Client: The target is L-aspartate dehydrogenase from Gammaproteobacteria, possibly just one domain of it.

Its sequence is: MKKVMLIGYGAMAQAVIERLPPQVRVEWIVARESHHAAICLQFGQAVTPLTDPLQCGGTPDLVLECASQQAVAQYGEAVLARGWHLAVISTGALADSELEQRLRQAGGKLTLLAGAVAGIDGLAAAKEGGLERVTYQSA

The starting minibinder, 83 residues long, is: HLSEEERERIIATQMFQIALILINKDPLTEEELRKFFRRAVRFGKARGLTQEDLEEATKHIYEDIEVKEMNKRVLAEVLEELQ

The predicted pose of the binder on its target:
């Protein structure tokens, strides 16, 4: 059983969850506390909501950032320093060359997800992380 | 400055790449792997990804991580099958 940590709880996080093979499980979701009730409603006890990836009591096989450039800057080095594999959607964060150097030197494996067009920051350019689809419904 | 269609294609590309990373970490049988890749490729094509888009997205990820030879072969076969 391969265990995934998601950093984010928006549309991309939901898309990943829907596509997981049965041998892969999201076990942790890092999101603002305001989202934790929704996470618990969706997953029950199968997923542990966290406000920081370092609160993780286990070892993720992959940490997937699907939140924001700010989340990469805030958590990326610490995640990689744990020796974990970080896959980044919000690749625009790496325009900061000092951040990129720290992430690449932190110890874990850094994988930058790219679209079909080189240099385009995928979900981060299209959507801010941490937003739920429900929050877009008109009142 | 991207159109909505361009944004959706980029998102679909990212999701396809996530699928490649995750499945490479899982010891599946060839039959299970083939079913998974058919689903992933069909999803990408339904979202407007061309054969070339999927091949380039694959190349990008496979250059960055170690990939089992069976996974490389089966994905190549599925891409040809669904072309």
């Amino acid at each position: 059983m391969k265990k995934v940590m998601l950093i984010g709880y928006g549309a991309m996080a939901q898309a990943v969850i829907e596509r997981l093979p049965p041998q892969v499980r999201v076990e942790w979701i890092v999101a603002r506390e305001s989202h934790h009730a929704a996470i618990c409603l969706q997953f029950g006890q199968a997923v542990t909501p966290l406000t920081d990836p370092l609160q993780c009591g286990g070892t993720p096989d992959l940490v997937l950032e699907c939140a924001s450039q700010q989340a990469v800057a805030q958590y990326g080095e610490a995640v990689l320093a744990r020796g974990w594999h970080l896959a980044v959607i919000s690749t625009g964060a790496l325009a900061d060359s000092e951040l990129e150097q720290r992430l690449r030197q932190a110890g874990g494996k850094l994988t930058l997800l790219a679209g079909a067009v080189a240099g385009i920051d995928g979900l981060a350019a299209a959507k801010e992380g941490g937003l739920e689809r429900v929050t877009y419904q008109s009142a | 400055h991207l159109s909505e269609e361009e944004r959706e294609r980029i998102i679909a590309t990212q999701m396809f790449q996530i699928a490649l990373i995750l499945i490479n970490k899982d010891p599946l049988t060839e039959e299970e792997l083939r079913k998974f890749f058919r689903r992933a490729v069909r999803f990408g094509k339904a979202r407007g990804l061309t054969q070339e888009d999927l091949e380039e997205a694959t190349k990008h990820i496979y250059e960055d991580i170690e990939v089992k030879e069976m996974n490389k072969r089966v994905l190549a076969e599925v891409l040809e099958e669904l072309q």

What site does it cover?

Consultant: A largely nonpolar patch of helix, strands and loops, including target Ala15, Pro21, Leu62, Leu64 and Leu113, bordered by target Lys2, Arg19 and Lys109. The binder's first helix lies across it, with the second and third also making contact. All structures and outcomes here are computed, and no experiment supports them.

Client: What does R7S do in the binder's first helix?

Consultant: It ranks about the same as the start, which stays in place. Binder Arg7 rests against target Ala126, while serine makes no lasting contact, so that interaction seems dispensable.

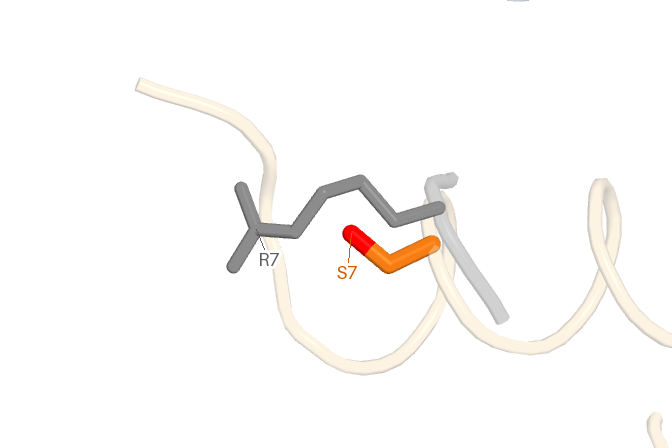
R7S, with the old side chain gray and the new one orange; target residues, blue in other close-ups, are too distant to appear. Dashes in these pictures mark polar contacts in a single prediction; the text follows the consensus of the predictions, so the two can differ.

Client: And I11L, one turn along?

Consultant: Computed binding goes up. Binder Ile11 touches target Met12, whereas leucine meets target Ala15. Both side chains are nonpolar and equal in size, so leucine's branching probably fits this target helix better. I11L is carried forward.

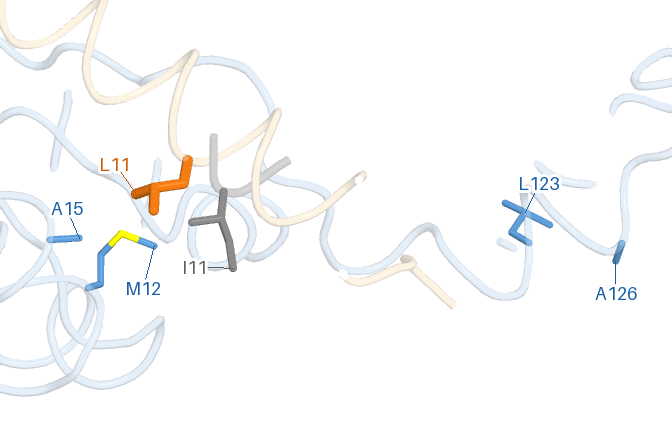
I11L with target Met12, Ala15, Leu123 and Ala126.

Client: How does Q17V compare with the best design so far?

Consultant: It ranks worse and is dropped. Binder Gln17, in the first helix, hydrogen-bonds to the backbone of target Ala114. Valine leans on target Leu113 instead, and the binder shifts. New nonpolar contacts apparently cannot make up for that bond.

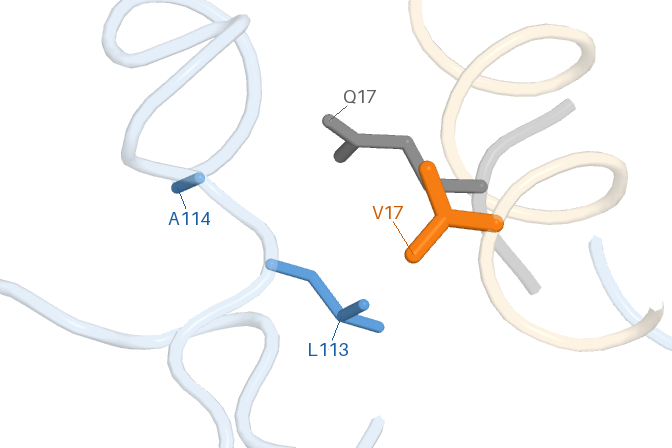
Q17V with target Leu113 and Ala114.

Client: What about I61V in the third helix?

Consultant: This mutant underperforms in silico, so isoleucine stays. Binder Ile61 only grazes target Thr111 and Leu113, and valine loses even that. Binder Asp64 also loses its salt bridge to target Lys109 and hydrogen bond to target Thr111, suggesting that isoleucine helps seat this helix.

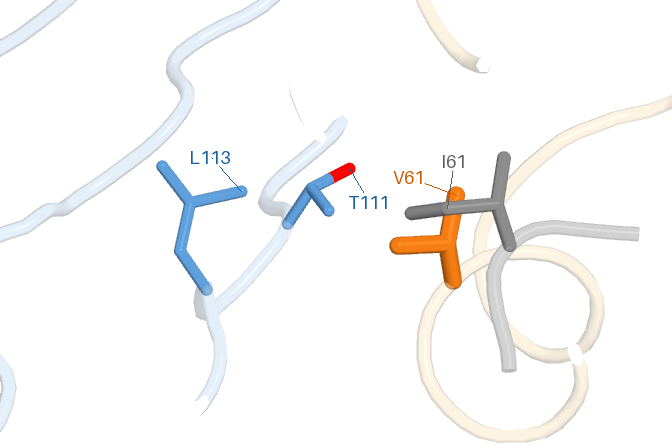
I61V with target Thr111 and Leu113.

Client: How does Q17Y fare?

Consultant: It ranks far worse and is discarded. The mutant cannot be placed reliably on the target, so its contacts are unknown. Plausibly, the bulky ring cannot fit where glutamine bonds to the backbone of target Ala114.

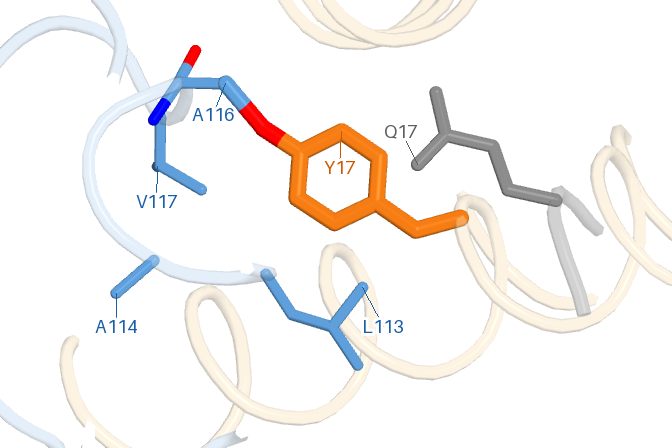
Q17Y with target Leu113, Ala114, Ala116 and Val117.

Client: And L22F, late in the first helix?

Consultant: Computed binding goes down. Binder Leu22 nestles against target Val4, Val24 and Leu62. Phenylalanine keeps those partners and adds target Lys2, but the binder moves and its Lys25 loses a backbone hydrogen bond with that lysine. The ring may be too large.

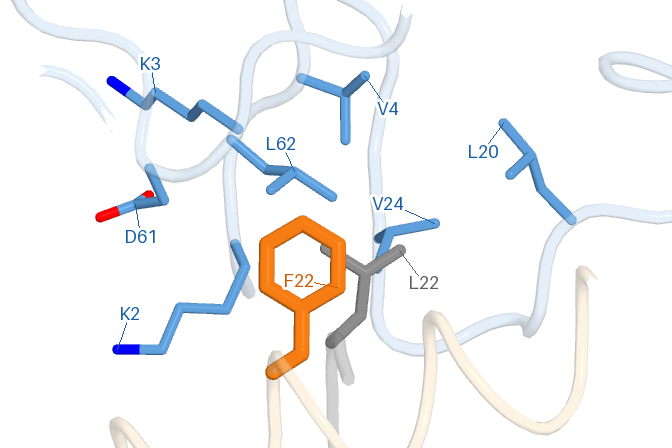
L22F with target residues including Lys2, Val4, Val24 and Leu62.

Client: What does L22W do there?

Consultant: It is expected to reduce affinity. Tryptophan touches target Val4 and Val24 but loses target Leu62, and the binder shifts again. This nonpolar spot seems to suit a compact side chain, and leucine stays.

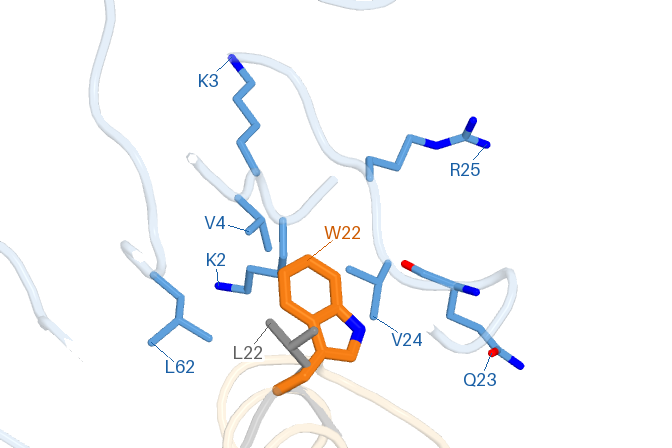
L22W with target residues including Val4, Val24 and Leu62.

Client: What about R39K in the second helix?

Consultant: The ranking hardly moves, so it is not kept. Binder Arg39 lies against target Pro22, and lysine has no stable partner, which suggests that contact contributes little.

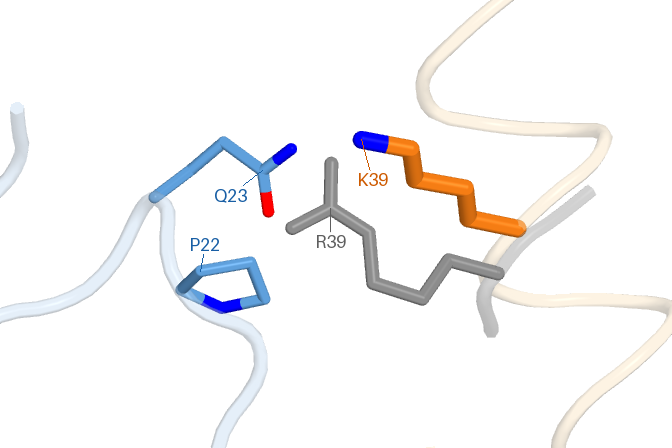
R39K with target Pro22 and Gln23.

Client: And D64Y in the third helix?

Consultant: It performs about equally in silico and is not adopted. Binder Asp64 has a salt bridge and backbone hydrogen bond with target Lys109, plus a hydrogen bond to target Thr111. Tyrosine replaces these with packing against target Thr111 and Leu112, apparently an even trade.

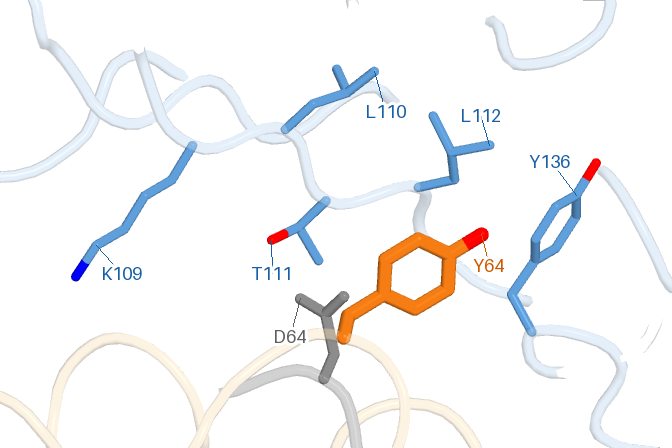
D64Y with target residues including Lys109, Thr111 and Leu112.

Client: Does reversing a charge with R39E matter?

Consultant: Computed binding stays about level, and arginine remains. Glutamate gives up the contact with target Pro22, and binder Leu11 loses target Ala15. The charge at this position appears unimportant.

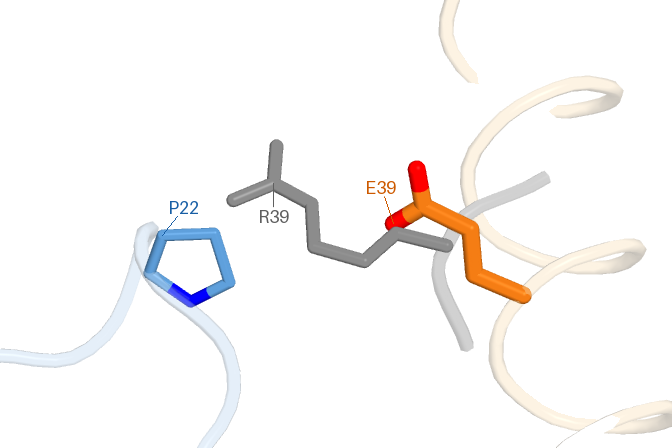
R39E with target Pro22.

Client: What about K25E, at the end of the first helix?

Consultant: It ranks worse and is set aside. Binder Lys25 has a backbone hydrogen bond with target Lys2, touches target Asp61 and hydrogen-bonds to target His85. Glutamate merely brushes target Lys2 and Lys109, and binder Asp64 loses its salt bridge and its bond to target Thr111. Lysine's reach and positive charge probably suit the surroundings of target Asp61 better.

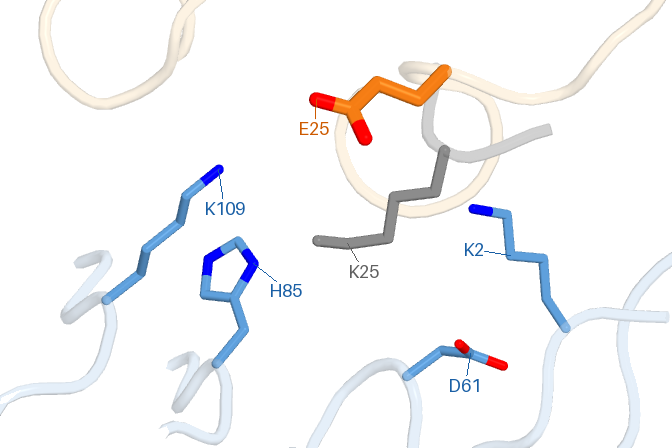
K25E with target Lys2, Asp61, His85 and Lys109.

Client: How does D64Q fare?

Consultant: It outperforms the best design so far by a wide margin in silico, and is carried forward with I11L. Glutamine gives up aspartate's bonds to target Lys109 and Thr111, packs against target Thr111 and Leu112, and hydrogen-bonds to the latter's backbone. Tyrosine packs there too without benefit, so the bond to the backbone is the likely difference.

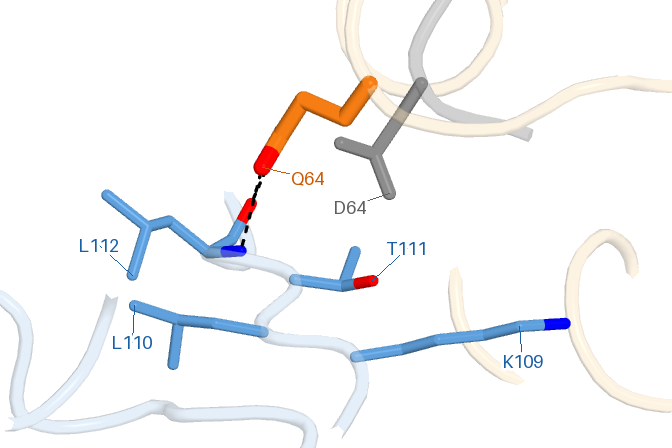
D64Q with target Lys109, Leu110, Thr111 and Leu112.

Client: And I18V in the first helix?

Consultant: Expected affinity is essentially unchanged, and isoleucine stays. Binder Ile18 contacts target Leu64 and Leu113, while the shorter valine reaches only the former. Binder His60 picks up target Leu113, which may compensate.

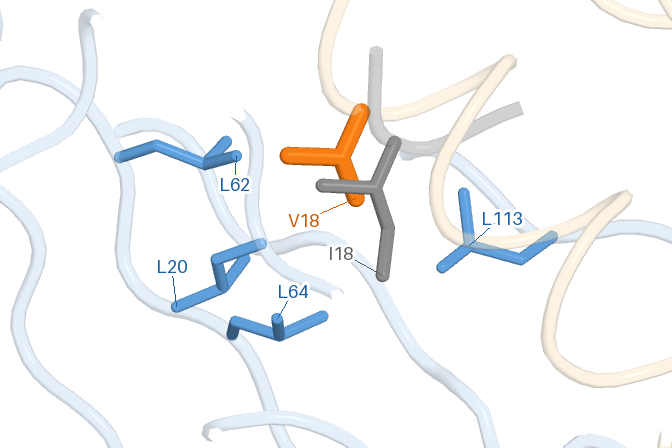
I18V with target Leu20, Leu62, Leu64 and Leu113.

Client: What does R7L do?

Consultant: It ranks about level and is not kept. In the best design so far, binder Arg7 has no persistent partner, and leucine only skims target Ile120. As with serine, the position looks peripheral.

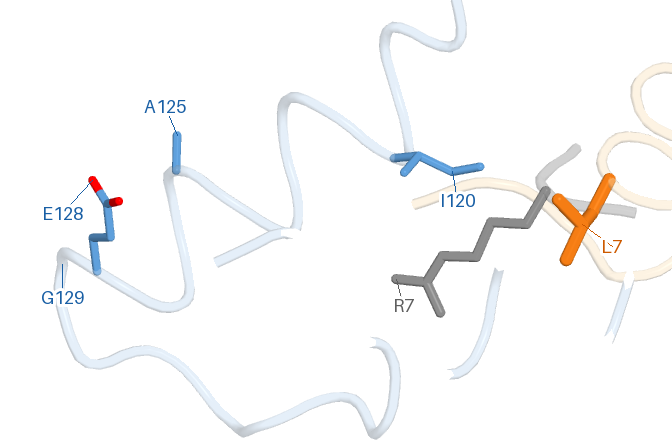
R7L with target Ile120, Ala125, Glu128 and Gly129.

Client: What about F36E in the second helix?

Consultant: This mutation is expected to enhance affinity, and it joins I11L and D64Q. Binder Phe36 scarcely reaches target Pro21 and Gln23, whereas glutamate hydrogen-bonds to that glutamine. The binder shifts, bringing its Met15 and Ala19 onto target Pro21 while losing backbone hydrogen bonds with target Lys2 and Leu112. A polar group seems to suit this loop, though the new seating may also contribute.

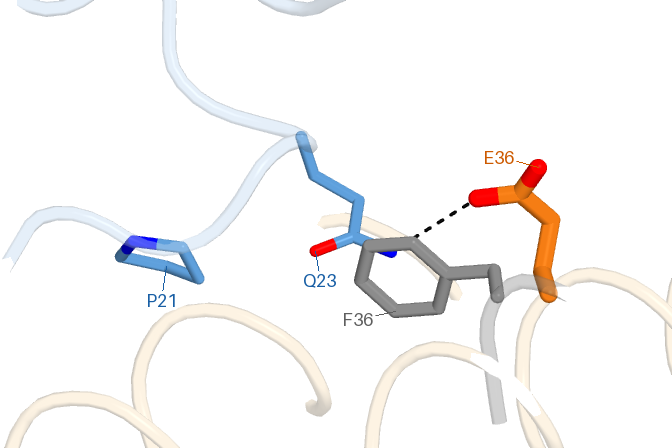
F36E with target Pro21 and Gln23.

Client: How does R39K behave on this background?

Consultant: Computed binding holds steady, so arginine stays. Binder Arg39 still rests on target Pro22, while lysine makes only glancing contact with target Pro22 and Gln23, again at no apparent cost.

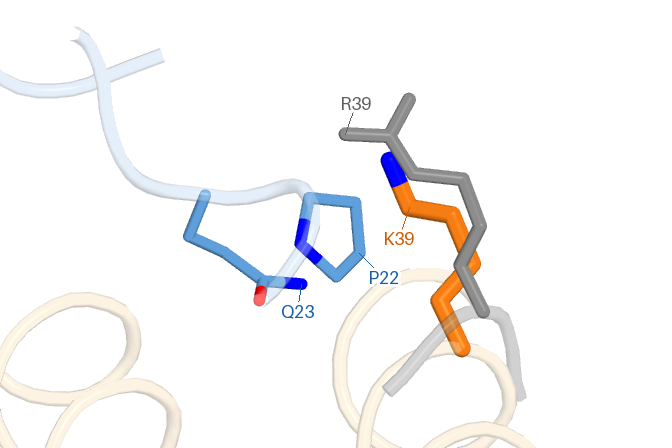
R39K beside target Pro22 and Gln23.

Client: And I21T in the first helix?

Consultant: It roughly ties in silico and is not adopted. Binder Ile21 sits against target Thr111, while threonine just grazes target Leu62 and His85. Other contacts rearrange, with binder His60 regaining its hydrogen bond to the backbone of target Leu112, perhaps offsetting the loss.

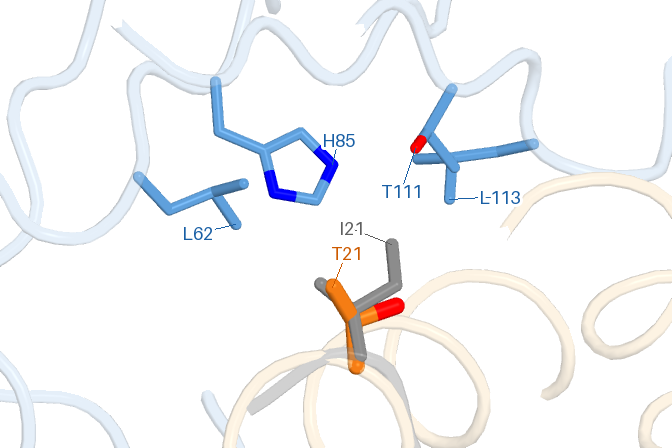
I21T with target Leu62, His85, Thr111 and Leu113.

Client: What does D26K do, in the loop after that helix?

Consultant: It ranks about the same, and aspartate stays. Binder Asp26 forms a salt bridge with target Lys2, and the new lysine simply lies against that residue. The bridge seems to add little, as is common for charge pairs exposed to water.

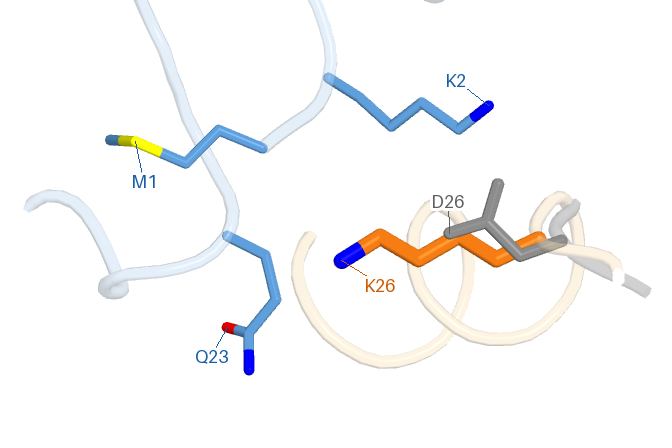
D26K with target Met1, Lys2 and Gln23.

Client: Which design is best overall?

Consultant: The one carrying I11L, F36E and D64Q. It ranks far better than the start, and its interface is predicted with confidence.

Its sequence is: HLSEEERERILATQMFQIALILINKDPLTEEELRKEFRRAVRFGKARGLTQEDLEEATKHIYEQIEVKEMNKRVLAEVLEELQ

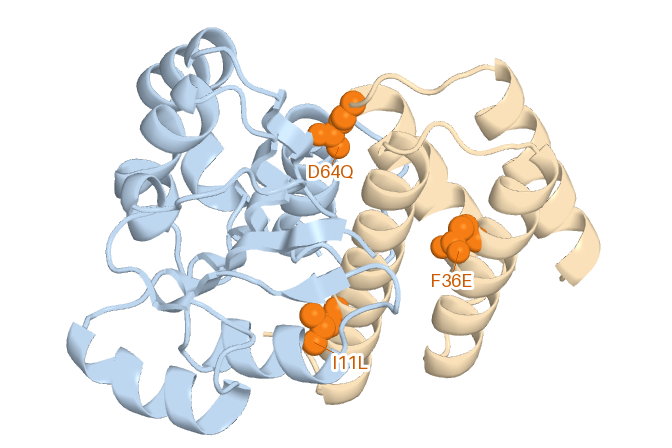
The final complex, with the target pale blue, the binder pale orange, and the I11L, F36E and D64Q side chains as orange spheres.

Client: What does this target want from a binder?

Consultant: The predictions favor a first helix with medium-sized nonpolar side chains: leucine at binder position 11 against target Ala15, and leucine at 22 against target Val24 and Leu62. Binder Met15 and Ile18 fill the space between, with valine tolerated at 18.

Around that core, they favor well-placed hydrogen bonds. Glutamines at binder positions 17 and 64 reach the backbone of target Ala114 and Leu112, lysine at 25 engages target Asp61 and His85, and glutamate at 36 meets target Gln23.

Binder positions 7, 21, 26 and 39 tolerate the mutations tried. The predictions argue against large aromatic rings at 22, valine or especially tyrosine at 17, glutamate at 25, and shortening binder Ile61 to valine.